Editing an antibody Fv against a biotin carboxyl carrier protein

The target was the acetyl-CoA carboxylase biotin carboxyl carrier protein subunit from Bacteroidota, or possibly one domain of it.

Target sequence: MAENTIYKPLIVHSAVYKTEYTRKYENRIKWEKPDENKILSFIPGTIIGIQAKEGQKLKEGDVILILEAMKMHNKVQMPFDGKVVKIYVTKGEKIPKMHLMLEVERI

Starting heavy (HC) and light (LC) variable domains, each numbered sequentially: VH: QVQLVESGGGLVKPGGSLRLSCAASGFTFSDYKMNWVRQAPGKGLEWVGRIRPKRDGGTTDHAAPVKGRFAISRDDSENTLYLQMNSLKTEDTAVYYCTTEGGPYGLYYLRTFGVWGQGTMVTVSS VL: DIQMTQSPSSLSASVGDRVTITCRAGQSVGFPVNWYQQKPGKAPKLLIYATLHLQSGVPSRFSGSGSGTDFTLTISSLQREDFATYYCQQAYRGFSFGGGTKVEIK

Modelled complex:
Amino acid sequence: MAENTIYKPLIVHSAVYKTEYTRKYENRIKWEKPDENKILSFIPGTIIGIQAKEGQKLKEGDVILILEAMKMHNKVQMPFDGKVVKIYVTKGEKIPKMHLMLEVERI
Amino acid sequence: QVQLVESGGGLVKPGGSLRLSCAASGFTFSDYKMNWVRQAPGKGLEWVGRIRPKRDGGTTDHAAPVKGRFAISRDDSENTLYLQMNSLKTEDTAVYYCTTEGGPYGLYYLRTFGVWGQGTMVTVSS
Amino acid sequence: DIQMTQSPSSLSASVGDRVTITCRAGQSVGFPVNWYQQKPGKAPKLLIYATLHLQSGVPSRFSGSGSGTDFTLTISSLQREDFATYYCQQAYRGFSFGGGTKVEIK
């Protein structure tokens, strides 16, 4: 288990980490495997384009969608070769950080 | 404690070969994309190549200067990453680092090099 | 490959100074720009990922920002332990590093 769990939302999978956020959730957090298939926003922003379609097969690095934040266009990329299962966002939508944008699966 | 430890560096003549090892501990090595990065003495960082987890096909990418000469492999049962270097040139002289690639839970699509080894020195000279 | 042009190549500063290091990408790369710190004889260490997020354990005096092709690492009040070489890296298409910025004590 790498100490690389850098981002700490209210729910975190790291086995030994202790921060202010964990005080309220220590007894609620059940052990679960990280869900690599869920693509969450890393920053609040606006969806300005969605290049991917549900059911589409994509290769690692292919652009899935564009999230605009702080006047910068982030081209969110496919993390592995796989298929787009579900898209939860629409063009023009403003989303908070850690918002589920889409779901993918390995081929 | 998360750790990467490189070994196998040394002095080799041009045209020779070396195999570097990177021993991983303290994390689930088989889940991670792994990279090699090198640094010539007094110079900057240069990406060498990457290998994907076996569940993603175990495929590799290499930087142009080393493509066809270097090969990256992994042994998940021994938690070890390898760099096979063939047809070595003097410009391959560098400290070689192994590093992880990924991001935090839910954000692993962010491609960052979060954990680094201490490096192993490869010197290619006559 | 996307070239990252980092400036300055070196700078001298005093403890307490505000330090700014810039990196320009040869084409727009969005948010996958990372920053690393390297002290002499040591491996690089991740400081900032995705342009603006601090790695765990990195002091808040470090910050990152970016606009299109231009990216900045700022140290708001330089400390003794911050004298090091800093590298930017794009991770949008392959991986490429800037040439580095050596921050030296004045």
């Amino acid at each position: 288990m790498a100490e690389n769990t850098i981002y700490k939302p209210l729910i975190v999978h790291s086995a030994v980490y202790k921060t202010e956020y964990t005080r309220k959730y220590e007894n609620r957090i059940k052990w679960e495997k990280p869900d690599e298939n869920k693509i969450l926003s890393f920053i609040p922003g606006t969806i300005i384009g969605i290049q991917a379609k549900e059911g589409q097969k994509l290769k690692e690095g292919d652009v899935i969608l564009i999230l605009e934040a702080m006047k910068m266009h982030n081209k969110v990329q496919m993390p592995f070769d796989g298929k787009v299962v579900k898209i939860y966002v629409t063009k023009g939508e403003k989303i908070p950080k850690m918002h589920l944008m889409l779901e993918v699966e390995r081929i | 404690q998360v750790q990467l430890v490189e070994s196998g560096g040394g002095l080799v003549k041009p045209g020779g070969s070396l195999r570097l090892s990177c021993a991983a501990s303290g994390f689930t090595f088989s889940d991670y994309k792994m990279n090699w990065v090198r640094q010539a003495p007094g110079k900057g960082l240069e990406w060498v190549g990457r290998i994907r987890p076996k569940r993603d096909g175990g495929t590799t990418d290499h930087a142009a200067p080393v493509k066809g000469r270097f090969a990256i492999s992994r042994d998940d049962s021994e938690n070890t990453l390898y760099l096979q270097m063939n047809s070595l040139k003097t410009e391959d002289t560098a400290v070689y680092y192994c590093t992880t690639e990924g991001g935090p839970y839910g954000l692993y699509y962010l491609r960052t090099f979060g954990v680094w080894g201490q490096g192993t020195m490869v010197t290619v000279s006559s | 490959d996307i070239q990252m042009t980092q400036s300055p190549s070196s700078l001298s500063a005093s403890v307490g100074d505000r330090v700014t290091i810039t990196c320009r990408a040869g084409q727009s790369v969005g948010f996958p720009v990372n920053w690393y710190q390297q002290k002499p004889g040591k491996a690089p260490k991740l400081l900032i990922y995705a342009t603006l997020h601090l790695q765990s354990g990195v002091p808040s005096r470090f910050s990152g920002s970016g606009s299109g092709t231009d990216f900045t690492l700022t140290i708001s009040s330089l400390q003794r332990e911050d004298f090091a070489t800093y590298y930017c890296q794009q991770a949008y298409r392959g991986f490429s590093f800037g040439g580095g910025t050596k921050v030296e004590i004045k």

Every structure and effect described here comes from a model's prediction of the interface, and none was measured.

Variant 1. HC L107Y and LC P32K together made the antibody more likely to bind, by the model. In CDR-H3, HC L107 had rested against target L40, F42 and M98, whereas the tyrosine lay against P34 and M98 in a shifted pose. In CDR-L1, LC P32 had only grazed target N74, but the longer, polar lysine formed a hydrogen bond to the backbone of target K75. Elsewhere, HC D31 met target K33, HC P104 and Y105 met target W31, and HC Y109 lost its packing on target F42. The new hydrogen bond may have helped, though neither edit can be credited separately. This variant became the working design.

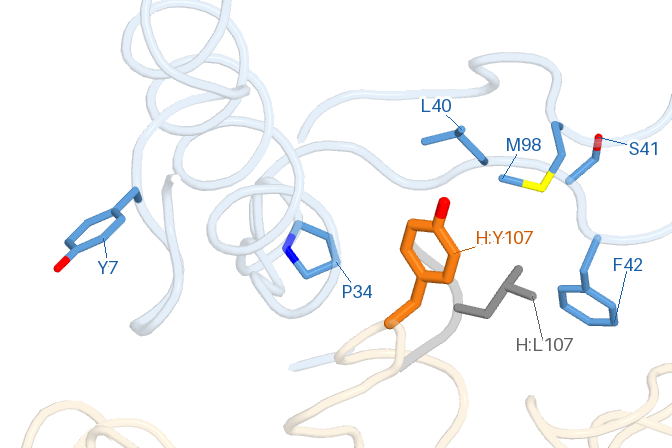
HC L107Y near target P34, L40, F42 and M98, with the old side chain in gray, the new one in orange and target residues in blue. Only one of the repeated predictions is pictured each time, with dashes for its possible hydrogen bonds; the text goes by what most predictions agree on, which may be fewer bonds.

Variant 2. With HC Y105P and HC L110I, both in CDR-H3, the modelled likelihood of binding stayed about the same. HC Y105 had leaned on target W31, and the proline touched P34 instead. At HC 110, isoleucine kept leucine's contact with target F42, as might be expected of a similarly sized hydrophobic residue. The pose moved, bringing LC K32 against target Q77 while HC D31, P104 and Y107 each lost a contact. Gains and losses may have balanced, and neither edit was kept.

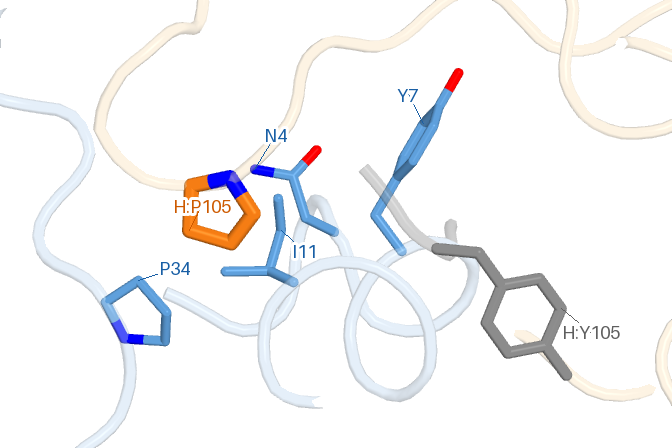
HC Y105P with target N4, Y7, I11 and P34, the old binder laid onto the new pose.

Variant 3. LC Y92L left the antibody less likely to bind in the model. This CDR-L3 tyrosine had packed against target K75 and Q77 while its backbone hydrogen-bonded to Q77. Leucine preserved the backbone bond but lost both side-chain contacts, and HC P104 also parted from target W31. A broad aromatic ring can lie along the aliphatic stems of lysine and glutamine, which the shorter leucine apparently did less well here. The tyrosine stayed.

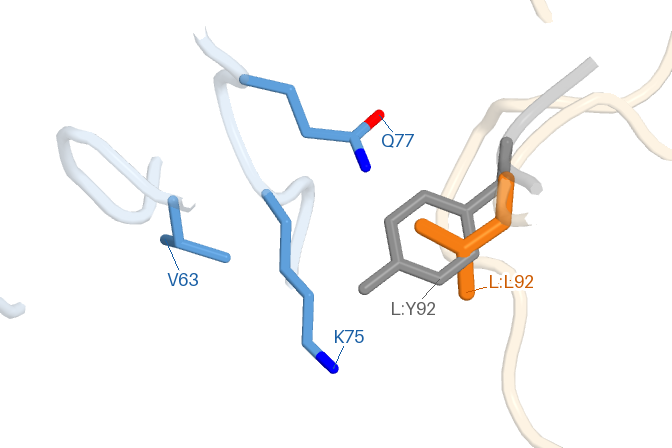
LC Y92L beside target V63, K75 and Q77.

Variant 4. HC G103A raised the predicted likelihood of binding. Neither glycine nor alanine at this CDR-H3 position had a steady contact with the target, so the effect was probably indirect. Alanine allows fewer backbone conformations than glycine and may have favored a better-fitting loop shape. In the shifted pose, HC Y107 gained packing against target L40, S41 and F42, while the contacts of HC D31 with target K33 and of HC P104 and Y105 with target W31 disappeared. The edit joined the working design.

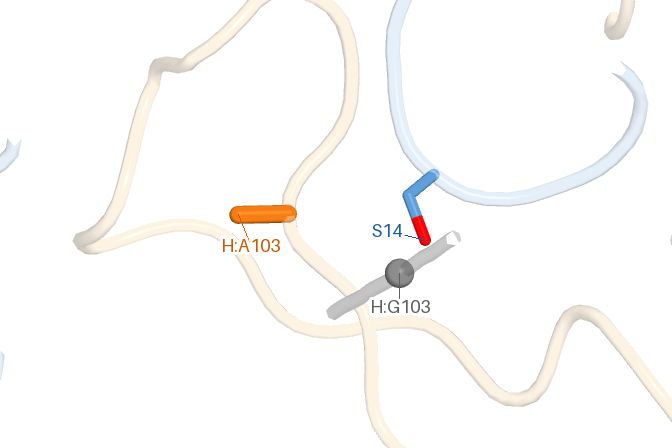
HC G103A with target S14, the old binder laid onto the new pose.

Variant 5. HC Y105P, this time alone, made binding far less likely by the model. The tyrosine had only brushed target P34, yet with proline the complex could not be placed with confidence. So small a contact does not explain the loss. Proline restricts the backbone and removes an amide hydrogen, and its cost may depend on the rest of the loop, since variant 2 had tolerated it alongside HC G103 and I110. The edit was set aside.

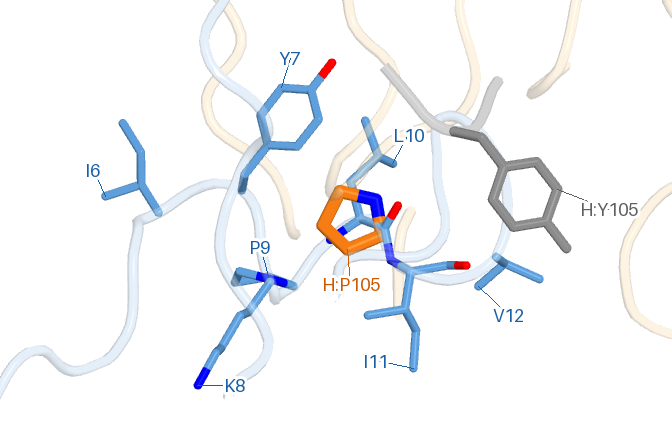
HC Y105P with target residues I6 through V12, the variant laid onto the earlier design's pose.

Variant 6. After LC A50V, the model rated the antibody much less likely to bind. Both alanine and valine at this CDR-L2 position touched target F42, but the pose changed around them. LC H53 gained a hydrogen bond to the F42 backbone and a contact with target K97, while HC Y109 lost its own bond to that backbone and its packing against target M101. The branched valine may have crowded F42 enough to disturb the fit of the heavy chain. Alanine was retained.

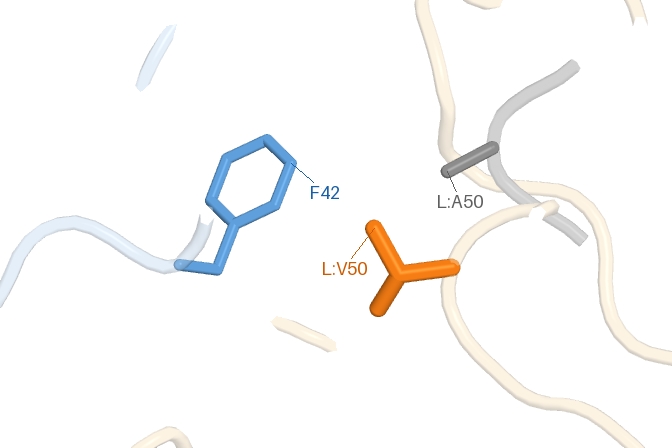
LC A50V next to target F42.

Variant 7. Pairing HC D56W with LC A50V also gave a design far less likely to bind, according to the model. HC D56 in CDR-H2 had formed a salt bridge with target R106, which neutral tryptophan cannot do, and LC A50 had sat against target F42. No reliable pose emerged, so the new contacts could not be read. Because valine alone had already caused a large drop, the tryptophan's share remained unknown. Both edits were dropped.

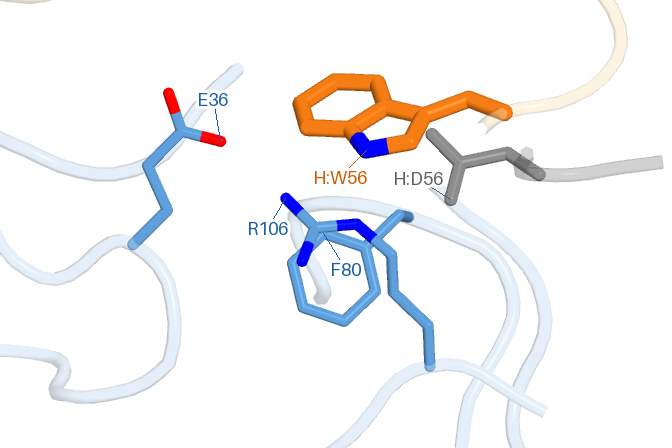
HC D56W near target E36, F80 and R106.

Variant 8. HC A103M lowered the modelled likelihood of binding. Like alanine, methionine found no lasting contact with the target. As the pose shifted, HC Y107 and Y109 both lost their packing against target L40, although LC L52 reached target I43 and LC H53 bonded to the target F42 backbone. Of the three residues tried here, alanine did best, suggesting that a small side chain shaped the loop usefully while a long one displaced it. The working design kept alanine.

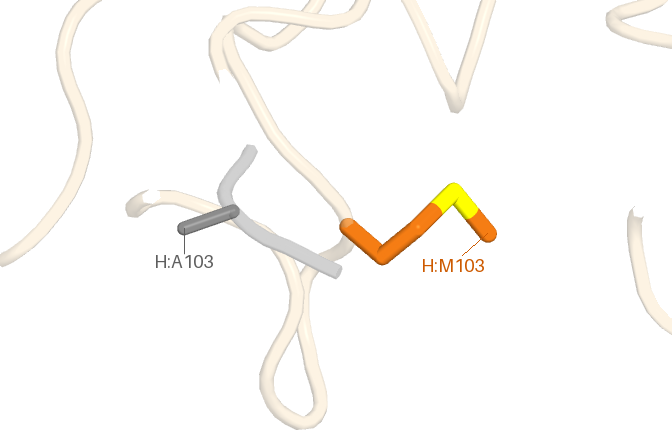
HC A103M, the old binder laid onto the new pose, with no target residue close enough to be drawn.

Variant 9. LC Q55N left the antibody about as likely to bind as before, by the model. The edit shortened a CDR-L2 amide side chain by one methylene group, and neither version held a steady contact with the target. The pose shifted, but there was no direct interaction here to lose, which probably explains the tolerance. The edit was not carried forward.

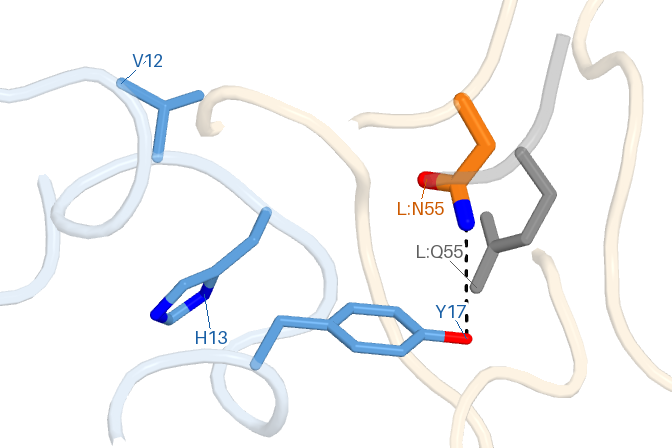
LC Q55N with target V12, H13 and Y17.

Variant 10. With HC Y109I, predicted binding became far less likely. This CDR-H3 tyrosine had packed against target I39, L40, F42, V76, Q77 and M101 and hydrogen-bonded to the backbones of L40 and F42. Isoleucine reached only V76 and Q77. In the altered pose, HC Y108 also lost its hold on target P34 and P79, and a new hydrogen bond from LC K32 to target N74 evidently did not compensate. The site seemed to need tyrosine's combination of a large hydrophobic ring and a polar tip, so tyrosine stayed.

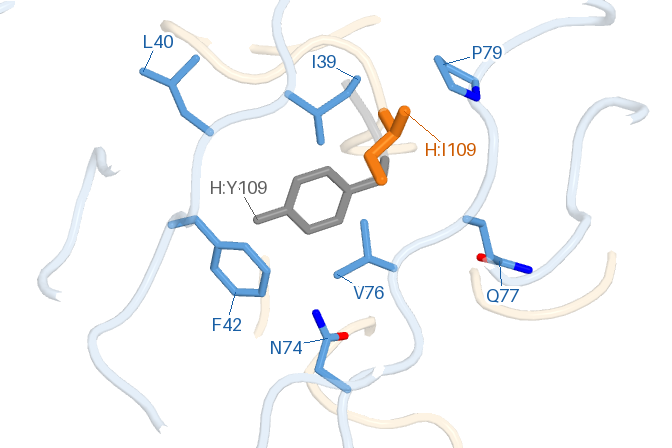
HC Y109I among target I39, L40, F42, N74, V76, Q77 and P79.

Variant 11. HC A103G, HC Y109I and LC K32P together were much less likely to bind in the model. HC 103 still had no steady target contact, and isoleucine at HC 109 touched only target I39 and F42, without the tyrosine's hydrogen bonds. Restoring proline at LC 32 removed the lysine's bonds to target Q77 and the K75 backbone. In the new pose, HC Y107 left target L40 and HC Y108 lost its bond to the target P34 backbone. HC Y109I alone had been enough for a large drop, so the cost of the two reversions could not be separated out. None was kept.

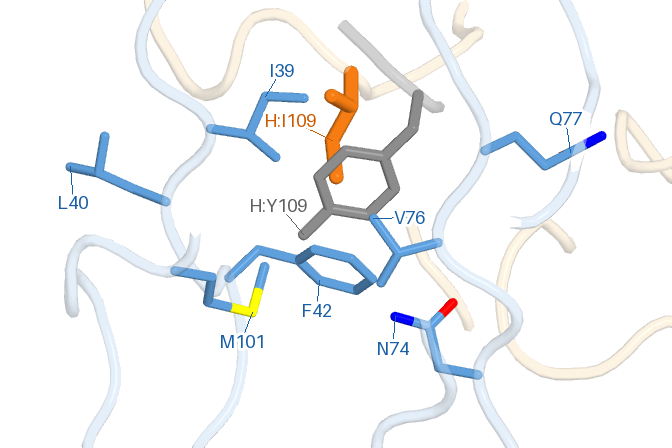
HC Y109I with target I39, L40, F42, N74, V76, Q77 and M101.

Variant 12. LC F31L made little difference to how likely the model found binding. The CDR-L1 phenylalanine had covered a largely hydrophobic patch formed by target F42, I43, A69, M70, M72 and N74. Leucine gave up I43 and A69 but kept the rest, and its backbone gained a hydrogen bond to N74 as the pose adjusted. An aromatic ring therefore seemed dispensable in this setting, provided a sizeable nonpolar side chain remained. The working design was unchanged.

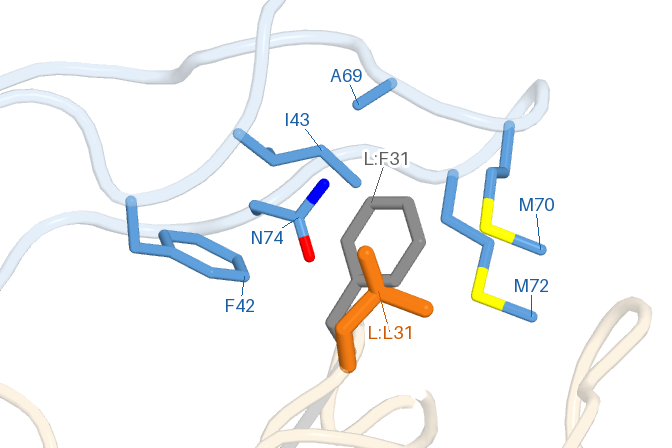
LC F31L against target F42, I43, A69, M70, M72 and N74.

Variant 13. Combining HC Y105P with LC Y92L sharply reduced the predicted likelihood of binding. The edits replaced one tyrosine that skimmed target P34 and another that packed against target K75 and Q77. The model could not settle on a trustworthy pose, leaving no new contacts to interpret. The result was consistent with the losses each edit had caused alone, and the pair was not adopted.

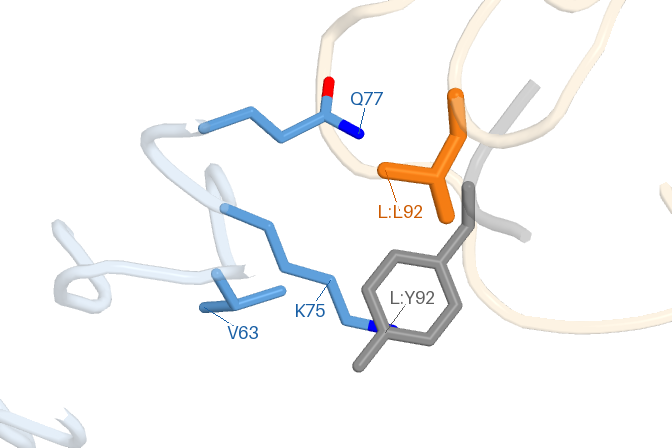
LC Y92L near target V63, K75 and Q77.

Variant 14. HC Y109V, HC T112D and LC S28N produced an antibody far less likely to bind, by the model. Neither HC T112 in CDR-H3 nor LC S28 in CDR-L1 had been in steady contact with the target, whereas HC Y109 had been deeply engaged around target L40 and F42. The variant's pose was too uncertain to read. Valine, smaller even than isoleucine and equally unable to hydrogen-bond through its side chain, was the likeliest cause, although the other edits, including a new negative charge in CDR-H3, could have contributed. All three were discarded.

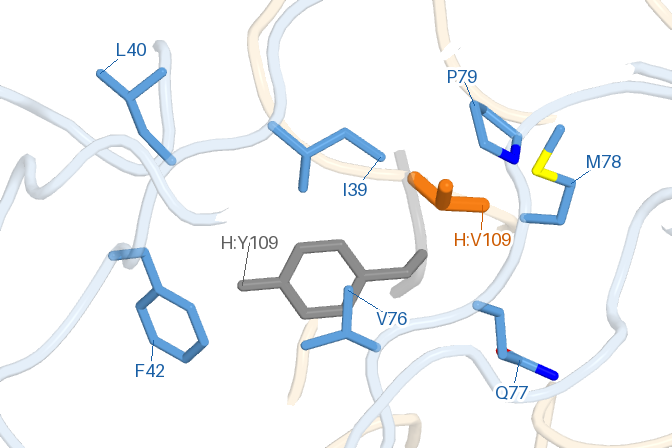
HC Y109V with target I39, L40, F42, V76, Q77, M78 and P79.

Variant 15. HC Y105P, HC Y108P and LC Y92L together made binding more likely in the model. HC Y108 in CDR-H3 had packed against target P34, E36 and P79 and bonded to the P34 backbone, while the proline sat against I39 and P79. HC P105 had no steady contact, and LC L92 kept the packing on target K75 and the backbone bond to Q77. The pose shifted, adding a backbone-to-backbone hydrogen bond between HC G106 and target L40 and packing between HC R52 and target E60. HC Y107 lost target M98, and HC Y109 lost its packing on target L40. Only HC Y108P distinguished this from variant 13, so it accounted for the rescue in this background, perhaps by setting a loop shape that suited both prolines. This became the working design.

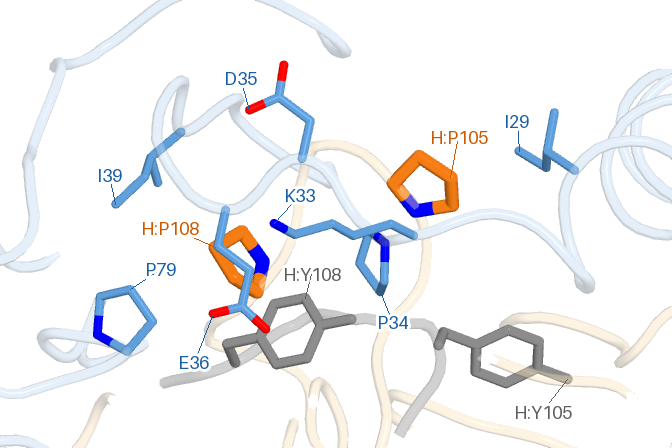
HC Y108P and HC Y105P with target I29, K33, P34, D35, E36, I39 and P79.

Variant 16. With HC P108Y, LC F31L and LC H53F, the modelled likelihood of binding fell steeply. The restored HC Y108 traded target I39 and P79 for K33, E36 and a bond to the P34 backbone. LC L31 held only target M72 and N74, while phenylalanine at LC 53 in CDR-L2 kept histidine's contact with target F42 and added I43. In the shifted pose, HC G106 and Y107 both let go of target L40, and contacts around target E60 rearranged, including a new salt bridge from HC R111. Reverting HC 108 recreated the combination from variant 13 and plausibly drove the loss, but the LC edits may have shared in it. None was retained.

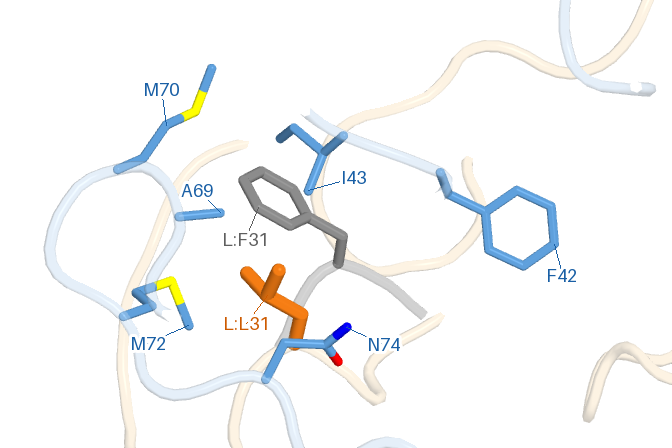
LC F31L with target F42, I43, A69, M70, M72 and N74.

The best design overall was variant 15, carrying HC G103A, Y105P, L107Y and Y108P with LC P32K and Y92L. The model gave it a confident interface and rated it far more likely to bind than the starting antibody.

Final sequence: VH: QVQLVESGGGLVKPGGSLRLSCAASGFTFSDYKMNWVRQAPGKGLEWVGRIRPKRDGGTTDHAAPVKGRFAISRDDSENTLYLQMNSLKTEDTAVYYCTTEGAPPGYPYLRTFGVWGQGTMVTVSS VL: DIQMTQSPSSLSASVGDRVTITCRAGQSVGFKVNWYQQKPGKAPKLLIYATLHLQSGVPSRFSGSGSGTDFTLTISSLQREDFATYYCQQALRGFSFGGGTKVEIK

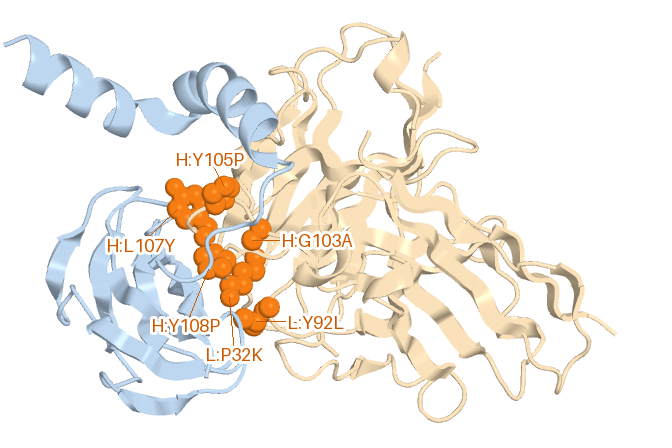
The whole final complex, with the target in pale blue, the binder in pale orange and side chains that differ from the start as orange spheres.

The predictions favored a binder centered on target I39, L40 and F42. HC 109 was best served by tyrosine, which packed into this hydrophobic area and bonded to the target backbone, supported by HC G106, Y107 and L110. Around target F42, the model preferred a small residue at LC 50 and accepted either phenylalanine or leucine at LC 31, though leucine was isolated only in the earlier loop. At the polar edge, LC K32 and the backbone of LC 92 supplied hydrogen bonds to target K75 and Q77. Positive HC K33, R50 and R52 paired with target E60, and negative HC D56 with target R106, although none of these was tested alone.

The predictions also favored a constrained CDR-H3, with alanine at HC 103 and proline at HC 108 accompanying HC P105 and LC L92. They argued against smaller aliphatic residues at HC 109, added bulk at LC 50, a long side chain at HC 103, and introducing HC Y105P or LC Y92L without HC Y108P.